# Nanobody design against a streptococcal YhcH/YjgK/YiaL family protein

The target was a YhcH/YjgK/YiaL family protein from Streptococcus.

Target sequence: KQFILFLINQVENNQFEHHKNYADLHLLIEGHEYSSYGSRIKDEAVAFDEATDIGFVHCHEHYPLLLGYHNFAIFFPGEPHQPNGYASMEEKVRKYLFKILID

Starting nanobody, numbered sequentially along the chain: QVQLVESGGGLVQAGGSLRLSCAASGFTTSRLVVHWYRQAPGKEREWVAAIDVDSGSTHYADSVKGRFTISRDNAKNTVYLQMNSLKPEDTAVYYCNVIELPSDYEQESYWGQGTQVTVSS

Structure prediction before any mutation:
Amino acid sequence: KQFILFLINQVENNQFEHHKNYADLHLLIEGHEYSSYGSRIKDEAVAFDEATDIGFVHCHEHYPLLLGYHNFAIFFPGEPHQPNGYASMEEKVRKYLFKILID
Amino acid sequence: QVQLVESGGGLVQAGGSLRLSCAASGFTTSRLVVHWYRQAPGKEREWVAAIDVDSGSTHYADSVKGRFTISRDNAKNTVYLQMNSLKPEDTAVYYCNVIELPSDYEQESYWGQGTQVTVSS
Repeated sequence: KQFILFLINQVENNQFEHHKNYADLHLLIEGHEYSSYGSRIKDEAVAFDEATDIGFVHCHEHYPLLLGYHNFAIFFPGEPHQPNGYASMEEKVRKYLFKILID
Repeated sequence: QVQLVESGGGLVQAGGSLRLSCAASGFTTSRLVVHWYRQAPGKEREWVAAIDVDSGSTHYADSVKGRFTISRDNAKNTVYLQMNSLKPEDTAVYYCNVIELPSDYEQESYWGQGTQVTVSS
């Protein structure tokens, strides 16, 4: 429920998610998606939630990455990122999202 | 196979109303988030509204709050966008986008073909 809420708000509010304990691995299986790396955190957009290991920030700078078939990106704890940027409104997108504990 | 079909667009005078439909079939779960987006010629796509199909939770862009209502009819596998008090700036092609979460680690996104809404002054 909370995860789905974050899907709704992230792209349209120019918000970058970040984690404290897990890295995110995004692996594109079908279609294309922009996944942006954010830098120079500006301010907090949504308070960090320890239960879900997710918070949202605004960033001064961002760097879009176009991901496609069998491409992947890993975002480590502390690295703001904004996935789910669509490249086309005419294609299905399928991806795997893995949470990887960093000790 | 997943299929999304938008309908309900058309020509309407300012102040009028339209109801758009997004009919969805072929999904394997009810863990769906449905968005409406719109795009006017020469402009970037604009997010309009969203609904979490399971919970019924709804969200709206500031530009449409109070005028548009997103809703669902799970028996018909259809999401609606009721658009009231329409303005010429609402003129656009409206698209539904469905994000399915088949599992905790899978995400799939699908788009409909779009339906034209034209609001004349």

All structures and binding outcomes here were computed predictions, with no experiment behind them.

## Candidate 1

Mutating the binder's tyrosine 110 to valine, in CDR3, was predicted to destabilize the complex severely. Tyr110 had rested against target Lys92, and with valine no reliable binding pose emerged. A broad ring can cover the hydrocarbon stem of a lysine, which a short, branched side chain probably could not. The starting design remained the incumbent.

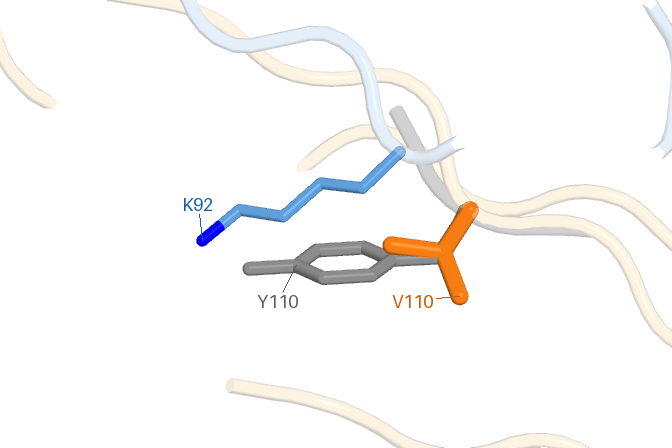
Tyrosine 110 to valine, overlaid on the earlier pose beside target Lys92, with the old side chain gray, the new one orange and target residues blue. Each close-up shows one of several predicted models, with close polar atoms joined by dashes; the text follows the consensus of the predictions, so the two can differ.

## Candidate 2

With glutamate 106 to methionine and glutamate 108 to isoleucine, both in CDR3, predicted affinity increased, and this candidate became the incumbent. Both glutamates had formed salt bridges with target Arg94. Met106 instead packed against target Arg94 and Tyr96, and Ile108 against Lys92 and Arg94. Exposed salt bridges compete with water, so covering the nonpolar parts of these side chains may have been worth more.

Elsewhere, binder Asn97 gained a hydrogen bond to target Tyr86 as binder Arg45 lost one, and binder Trp111 reached target Glu90. Neither mutation could be credited separately.

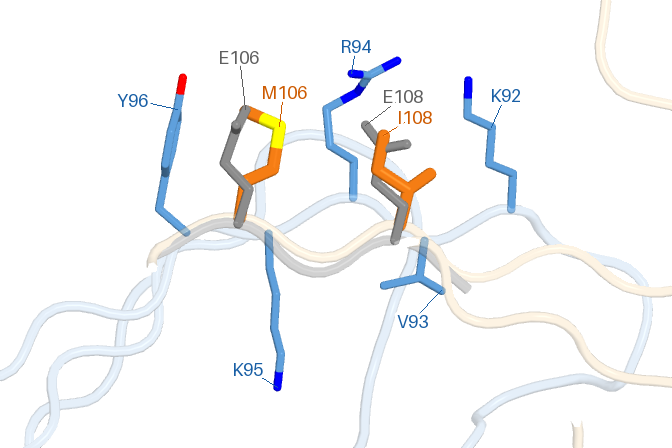
Glutamate 106 to methionine and glutamate 108 to isoleucine, with target Lys92, Arg94 and Tyr96.

## Candidate 3

Arginine 31 to asparagine in CDR1, paired with tyrosine 105 to methionine in CDR3, left computed binding essentially unchanged, and the incumbent stayed. Position 31 had no lasting contact in either form. Like the tyrosine, Met105 made a backbone hydrogen bond with target Leu97 and lay against Phe98, suggesting that the ring was dispensable.

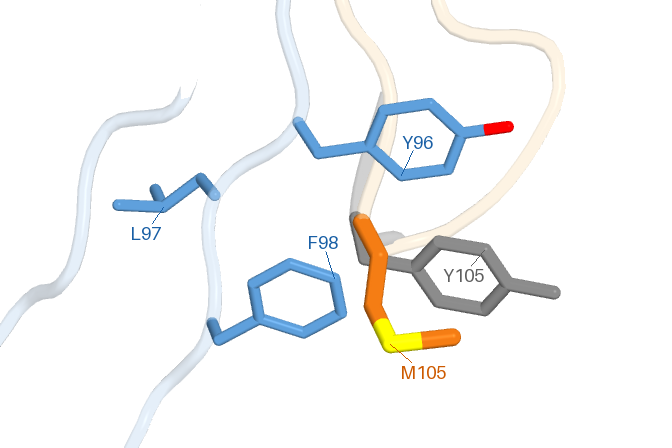
Tyrosine 105 to methionine, with target Tyr96, Leu97 and Phe98.

## Candidate 4

Serine 55 to aspartate in CDR2 and isoleucine 99 to valine in CDR3 were together computed to be favorable, and both were carried forward. Position 55 made no persistent contact before or after. Ile99 had grazed target Leu7 and Tyr86, whereas Val99 only brushed Tyr86, and binder Ser109 now packed against that tyrosine. The smaller side chain may have let CDR3 settle closer, but the contacts did not clearly explain the gain.

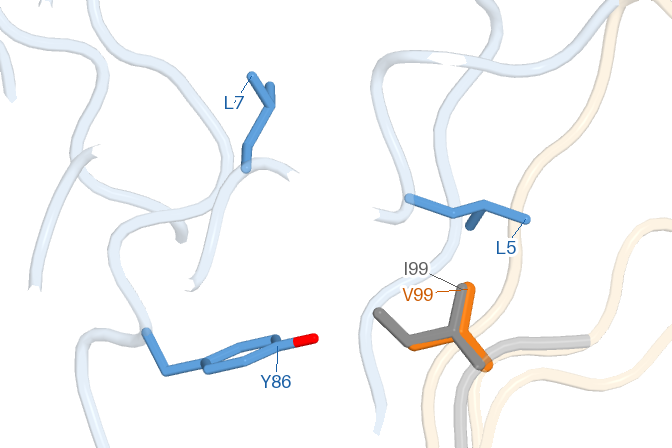
Isoleucine 99 to valine, with target Leu5, Leu7 and Tyr86.

## Candidate 5

Computed binding went down sharply with histidine 59 to tryptophan in CDR2 and asparagine 97 to serine at the base of CDR3. Both were discarded. His59 had no stable contact in the incumbent, while Trp59 reached Ile4 and Ile8 on the target helix. Ser97, however, lost the asparagine's hydrogen bond and packing with target Tyr86.

The pose shifted, bringing binder Asp55 and Ser57 to target Lys1 but costing framework Tyr37 and Arg45 contacts around target Tyr86 and Met89. New helix contacts apparently could not make up for a loosened grip on that loop.

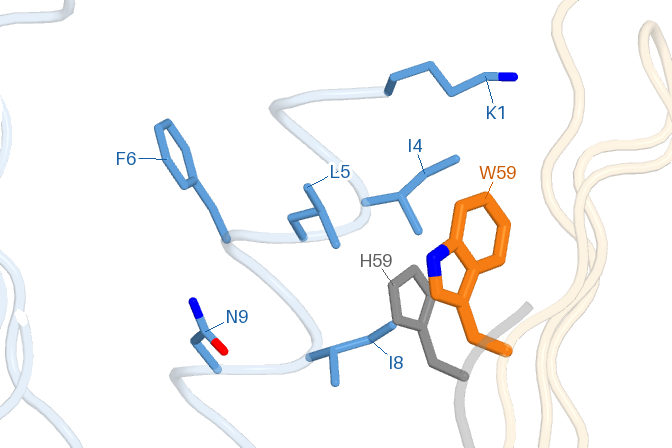
Histidine 59 to tryptophan, with target Ile4, Leu5 and Ile8.

## Candidate 6

Leucine 101 to isoleucine and tyrosine 110 to leucine, both in CDR3, were predicted to destabilize the complex and were dropped. Ile101 met target Phe3, where the leucine had no regular partner, but Leu110 only skimmed target Lys92. Binder Asn97 also let go of target Tyr86, and binder Arg45 lost its hydrogen bond to that residue's backbone. The result fitted a preference for tyrosine at 110, without isolating it.

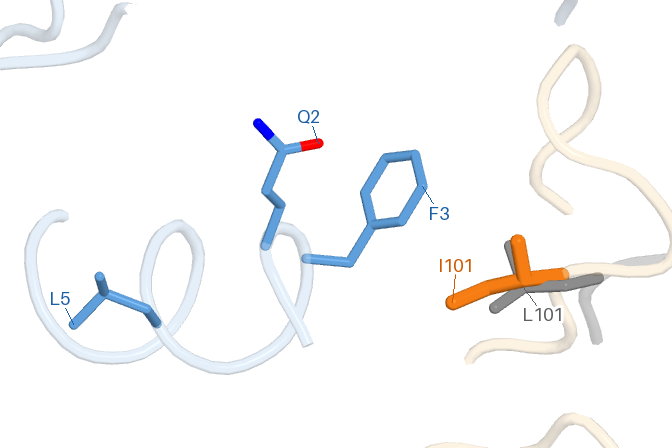
Leucine 101 to isoleucine, with target Gln2, Phe3 and Leu5.

## Candidate 7

Predicted affinity decreased steeply when CDR3 carried tyrosine 105 to leucine and glutamine 107 to asparagine, so the incumbent held. Both positions kept their backbone hydrogen bonds to the target strand. Leu105 retained target Phe98 but lost Tyr96, and Asn107 no longer bonded to target Asn84. The pose moved, shedding framework contacts with target Tyr86 and Met89. Since methionine had been tolerated at 105, the likelier cause was that asparagine, one carbon shorter than glutamine, could not reach its partner.

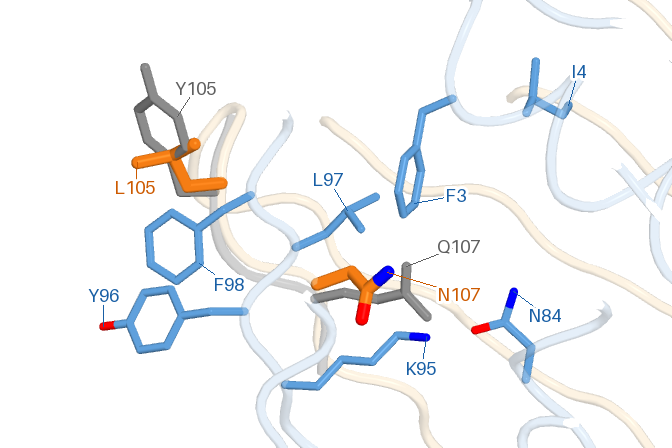
Tyrosine 105 to leucine and glutamine 107 to asparagine, with target Asn84 and Lys95 through Phe98.

## Candidate 8

On its own, tyrosine 105 to histidine was computed to be roughly neutral and did not replace the incumbent. His105 gave up target Tyr96, kept the Phe98 packing and the backbone pairing with Leu97, and added a hydrogen bond to the Leu97 backbone. This CDR3 position seemed to depend more on its main chain than on a particular side chain.

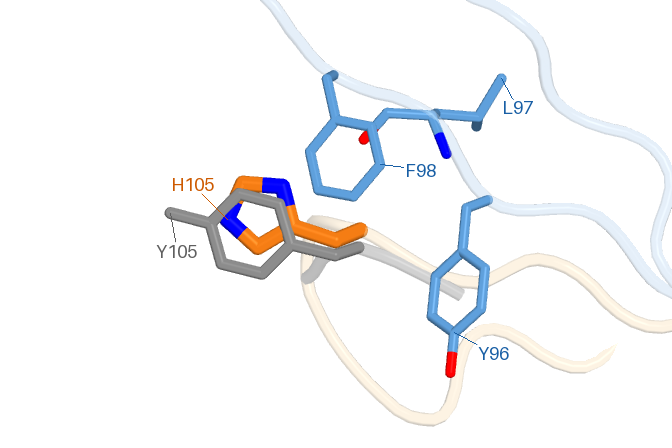
Tyrosine 105 to histidine, with target Tyr96, Leu97 and Phe98.

## Candidate 9

Histidine 35 to valine in CDR1, combined with tyrosine 110 to aspartate in CDR3, was computed to be highly unfavorable and was set aside. His35 had packed against target Ile8 and Tyr110 against Lys92, but the mutant could not be docked with confidence. Offering the lysine an opposite charge did not rescue this pair. Replacing Tyr110 alone had already been enough to lose the pose, so the effect of Val35 remained unknown.

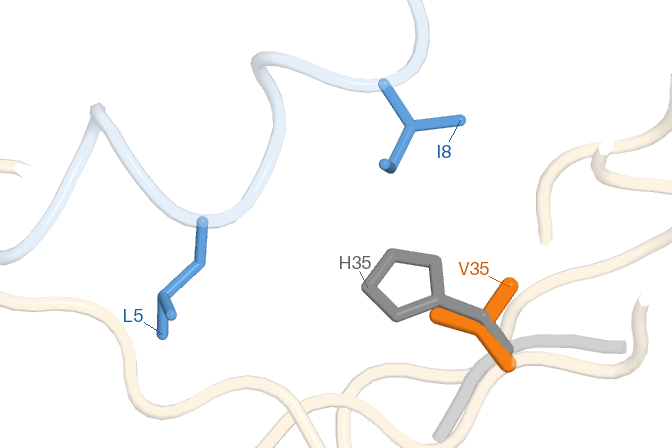
Histidine 35 to valine, overlaid on the earlier pose, with target Leu5 and Ile8.

## Candidate 10

Valine 99 to isoleucine and leucine 101 to tyrosine, both in CDR3, made computed binding go down, and neither was kept. Restoring isoleucine removed the light touch on target Tyr86, and Tyr101, like the leucine, found no steady partner. Binder Asn97 and Ser109 stopped packing against Tyr86. This echoed candidate 4 in reverse, hinting that extra bulk at 99 disturbed its neighbors, although Tyr101 may have contributed.

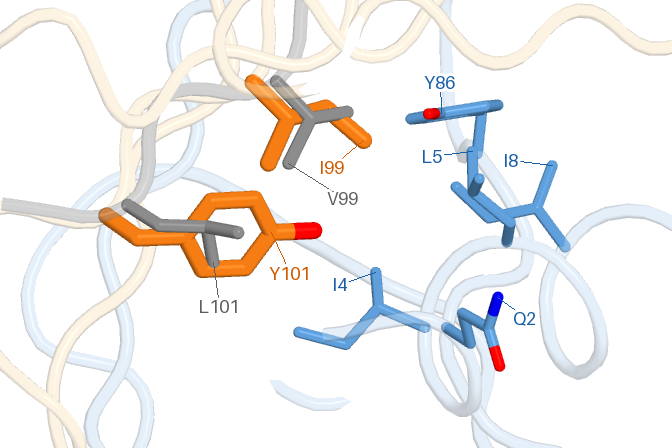
Valine 99 to isoleucine and leucine 101 to tyrosine, with target Ile4, Leu5, Ile8 and Tyr86.

## Candidate 11

The single CDR3 mutation glutamine 107 to glutamate was predicted to destabilize the complex greatly, leaving the incumbent in place. Glu107 kept its backbone bond and packing with target Lys95 but lost the hydrogen bond to Asn84. The pose shifted, and binder Asn97 and Ser109 came off target Tyr86. Glutamate matches glutamine in length but is charged and cannot donate a hydrogen bond. Taken with candidate 7, this suggested that the site needed both the reach and the neutral amide.

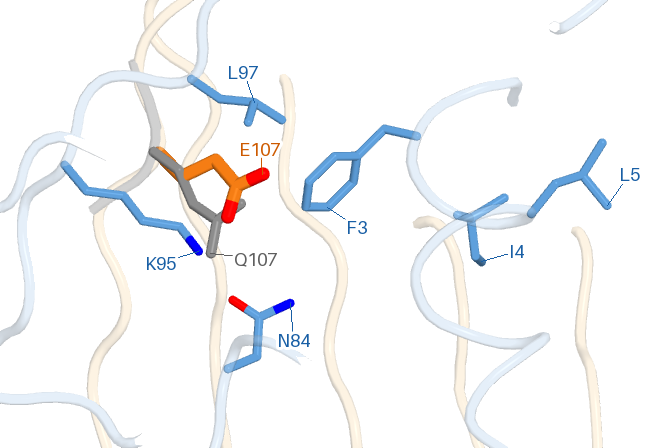
Glutamine 107 to glutamate, with target Phe3, Asn84 and Lys95.

## Candidate 12

Predicted affinity hardly moved with arginine 31 to serine in CDR1, and the incumbent was retained. Neither side chain engaged the target consistently, as with asparagine earlier. Binder Asp62 came near the like-charged target Glu12, at no evident cost.

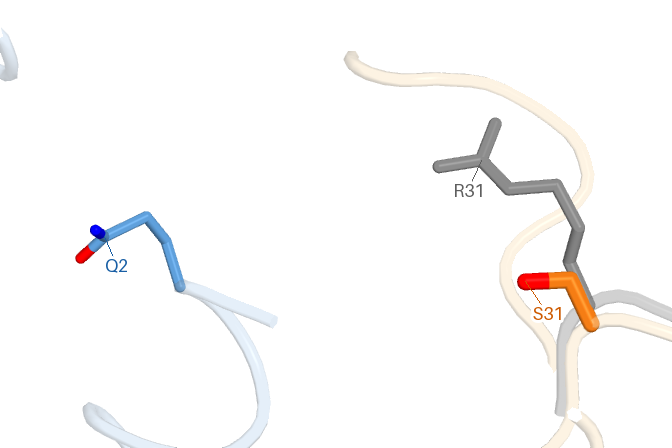
Arginine 31 to serine, with target Gln2.

## Candidate 13

Aspartate 52 to arginine in CDR2 was computed to be unfavorable and was not adopted. The aspartate had no lasting contact in the incumbent, and the arginine made only glancing ones with target Lys1, Leu5 and Ile8. Binder Asn97 lost its hydrogen bond to target Tyr86. A long, positive side chain was probably a poor match for a lysine and a hydrophobic helix surface.

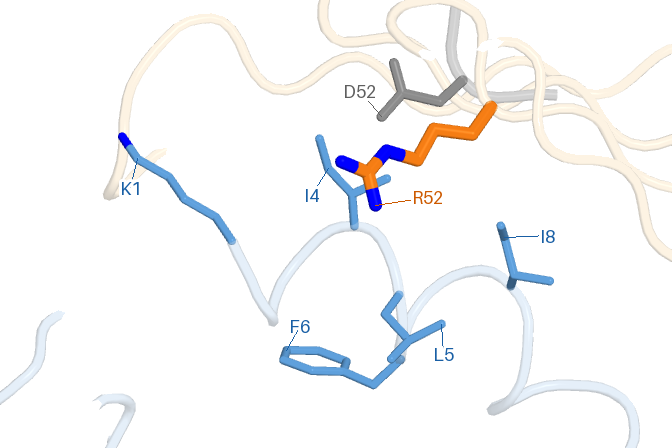
Aspartate 52 to arginine, with target Lys1, Leu5 and Ile8.

## Candidate 14

For arginine 31 to methionine in CDR1 with isoleucine 108 to leucine in CDR3, predicted affinity decreased, and the incumbent stood. Met31 gained packing against target Lys1, while Leu108 kept target Arg94 but lost Lys92. Binder Asn97 and Ser109 again parted from target Tyr86. Position 31 had tolerated other changes, making Leu108 the stronger suspect. Isoleucine branches next to the backbone, which favors an extended strand and may have helped it span both target residues.

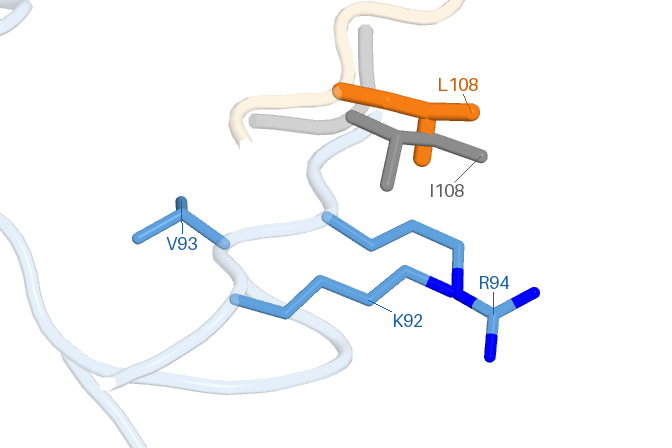
Isoleucine 108 to leucine, with target Lys92, Val93 and Arg94.

## Candidate 15

Computed binding went down drastically with isoleucine 108 to proline and tyrosine 110 to phenylalanine, and this CDR3 pair was rejected. The original residues had both packed against target Lys92, with Ile108 also covering Arg94, but the mutant had no dependable pose. Proline restricts the backbone and could have distorted the pairing with the target strand. Whether phenylalanine alone could stand in for Tyr110 was left open.

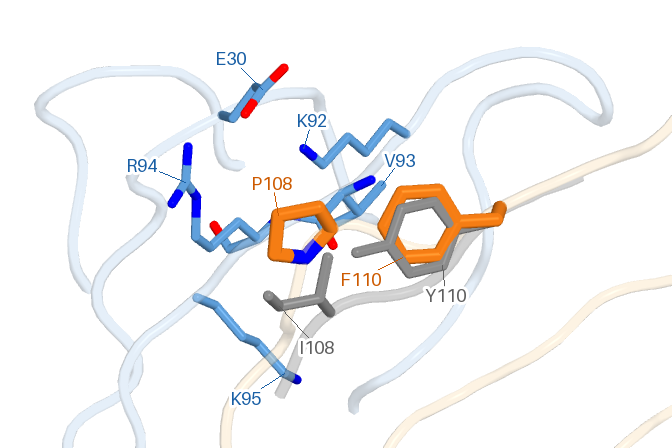
Isoleucine 108 to proline and tyrosine 110 to phenylalanine, overlaid on the earlier pose, with target Lys92 through Lys95.

## Candidate 16

Methionine 106 to glutamine and serine 109 to leucine, both in CDR3, were predicted to destabilize the complex markedly and went no further. Gln106 kept target Tyr96 but lost Arg94. Leu109 preserved the backbone bond to target Val93 but no longer packed against Tyr86. The hydrogen bond from binder Gln107 to target Asn84 also disappeared, as did the packing of binder Asn97 and Trp111 on target Tyr86 and Glu90, respectively. Polarity at 106, crowding at 109, or both could have been responsible.

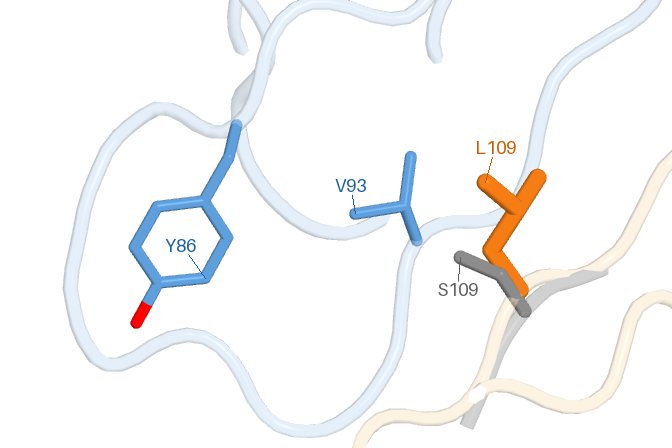
Serine 109 to leucine, with target Tyr86 and Val93.

## Candidate 17

Valine 33 to threonine in CDR1 was predicted to stabilize the complex, and this candidate became the incumbent. Val33 had packed against target Leu5, whereas Thr33 sat against Ile4. Binder His35 gained target Phe3, binder Ala50 gained Ile4, and binder Asp52 formed a hydrogen bond to the Lys1 backbone, while Trp111 lost one to the backbone of target Ser88. Threonine swaps a methyl for a hydroxyl with little change in shape, and the benefit seemed to come from reseating the target's N-terminal helix.

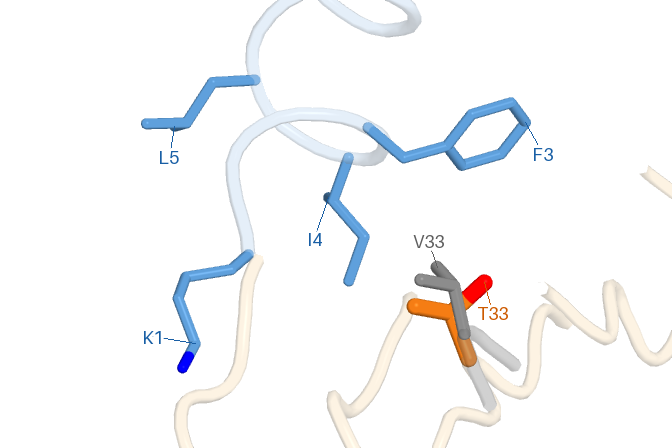
Valine 33 to threonine, with target Lys1, Phe3, Ile4 and Leu5.

## The resulting design

Best design overall: QVQLVESGGGLVQAGGSLRLSCAASGFTTSRLTVHWYRQAPGKEREWVAAIDVDDGSTHYADSVKGRFTISRDNAKNTVYLQMNSLKPEDTAVYYCNVVELPSDYMQISYWGQGTQVTVSS

It carried Thr33, Asp55, Val99, Met106 and Ile108. Its interface was modelled with confidence, and predicted affinity had increased greatly over the start.

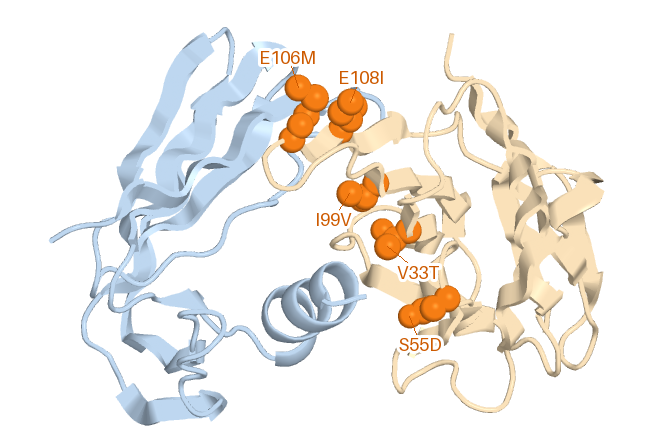
The whole final complex, with the target pale blue, the binder pale orange and side chains that differ from the start as orange spheres.

## What the predictions favored

Along the target strand, the predictions favored an extended CDR3, with binder positions 105, 107 and 109 pairing with the backbones of target Leu97, Lys95 and Val93. Hydrophobic Met106 and Ile108 together suited target Lys92, Arg94 and Tyr96 better than glutamates did. Gln107 supplied a long, neutral amide for target Asn84, and Tyr110 a ring for Lys92. Position 105 accepted methionine or histidine.

At the target loop, binder Tyr37, Arg45, Asn97, Ser109 and Trp111 surrounded Tyr86, while Gln39, Arg45, Tyr95 and Trp111 packed against Met89. Contacts here were repeatedly lost when predicted affinity decreased. Asparagine at 97 and compact side chains at 99 and 109 appeared preferable, though none was tested alone.

At the target helix, the predictions favored small, polar Thr33 against Ile4 and Asp52 bonded to the Lys1 backbone, with binder His35, Trp47, Ala50, His59 and Val99 covering Phe3, Ile4 and Ile8. Position 31 offered little to gain.

The mutations to avoid were those that shortened or charged Gln107, removed the ring at 110 or placed arginine at 52, and probably proline within the paired strand. New helix contacts were not worth having when they came at the expense of the grip on target Tyr86.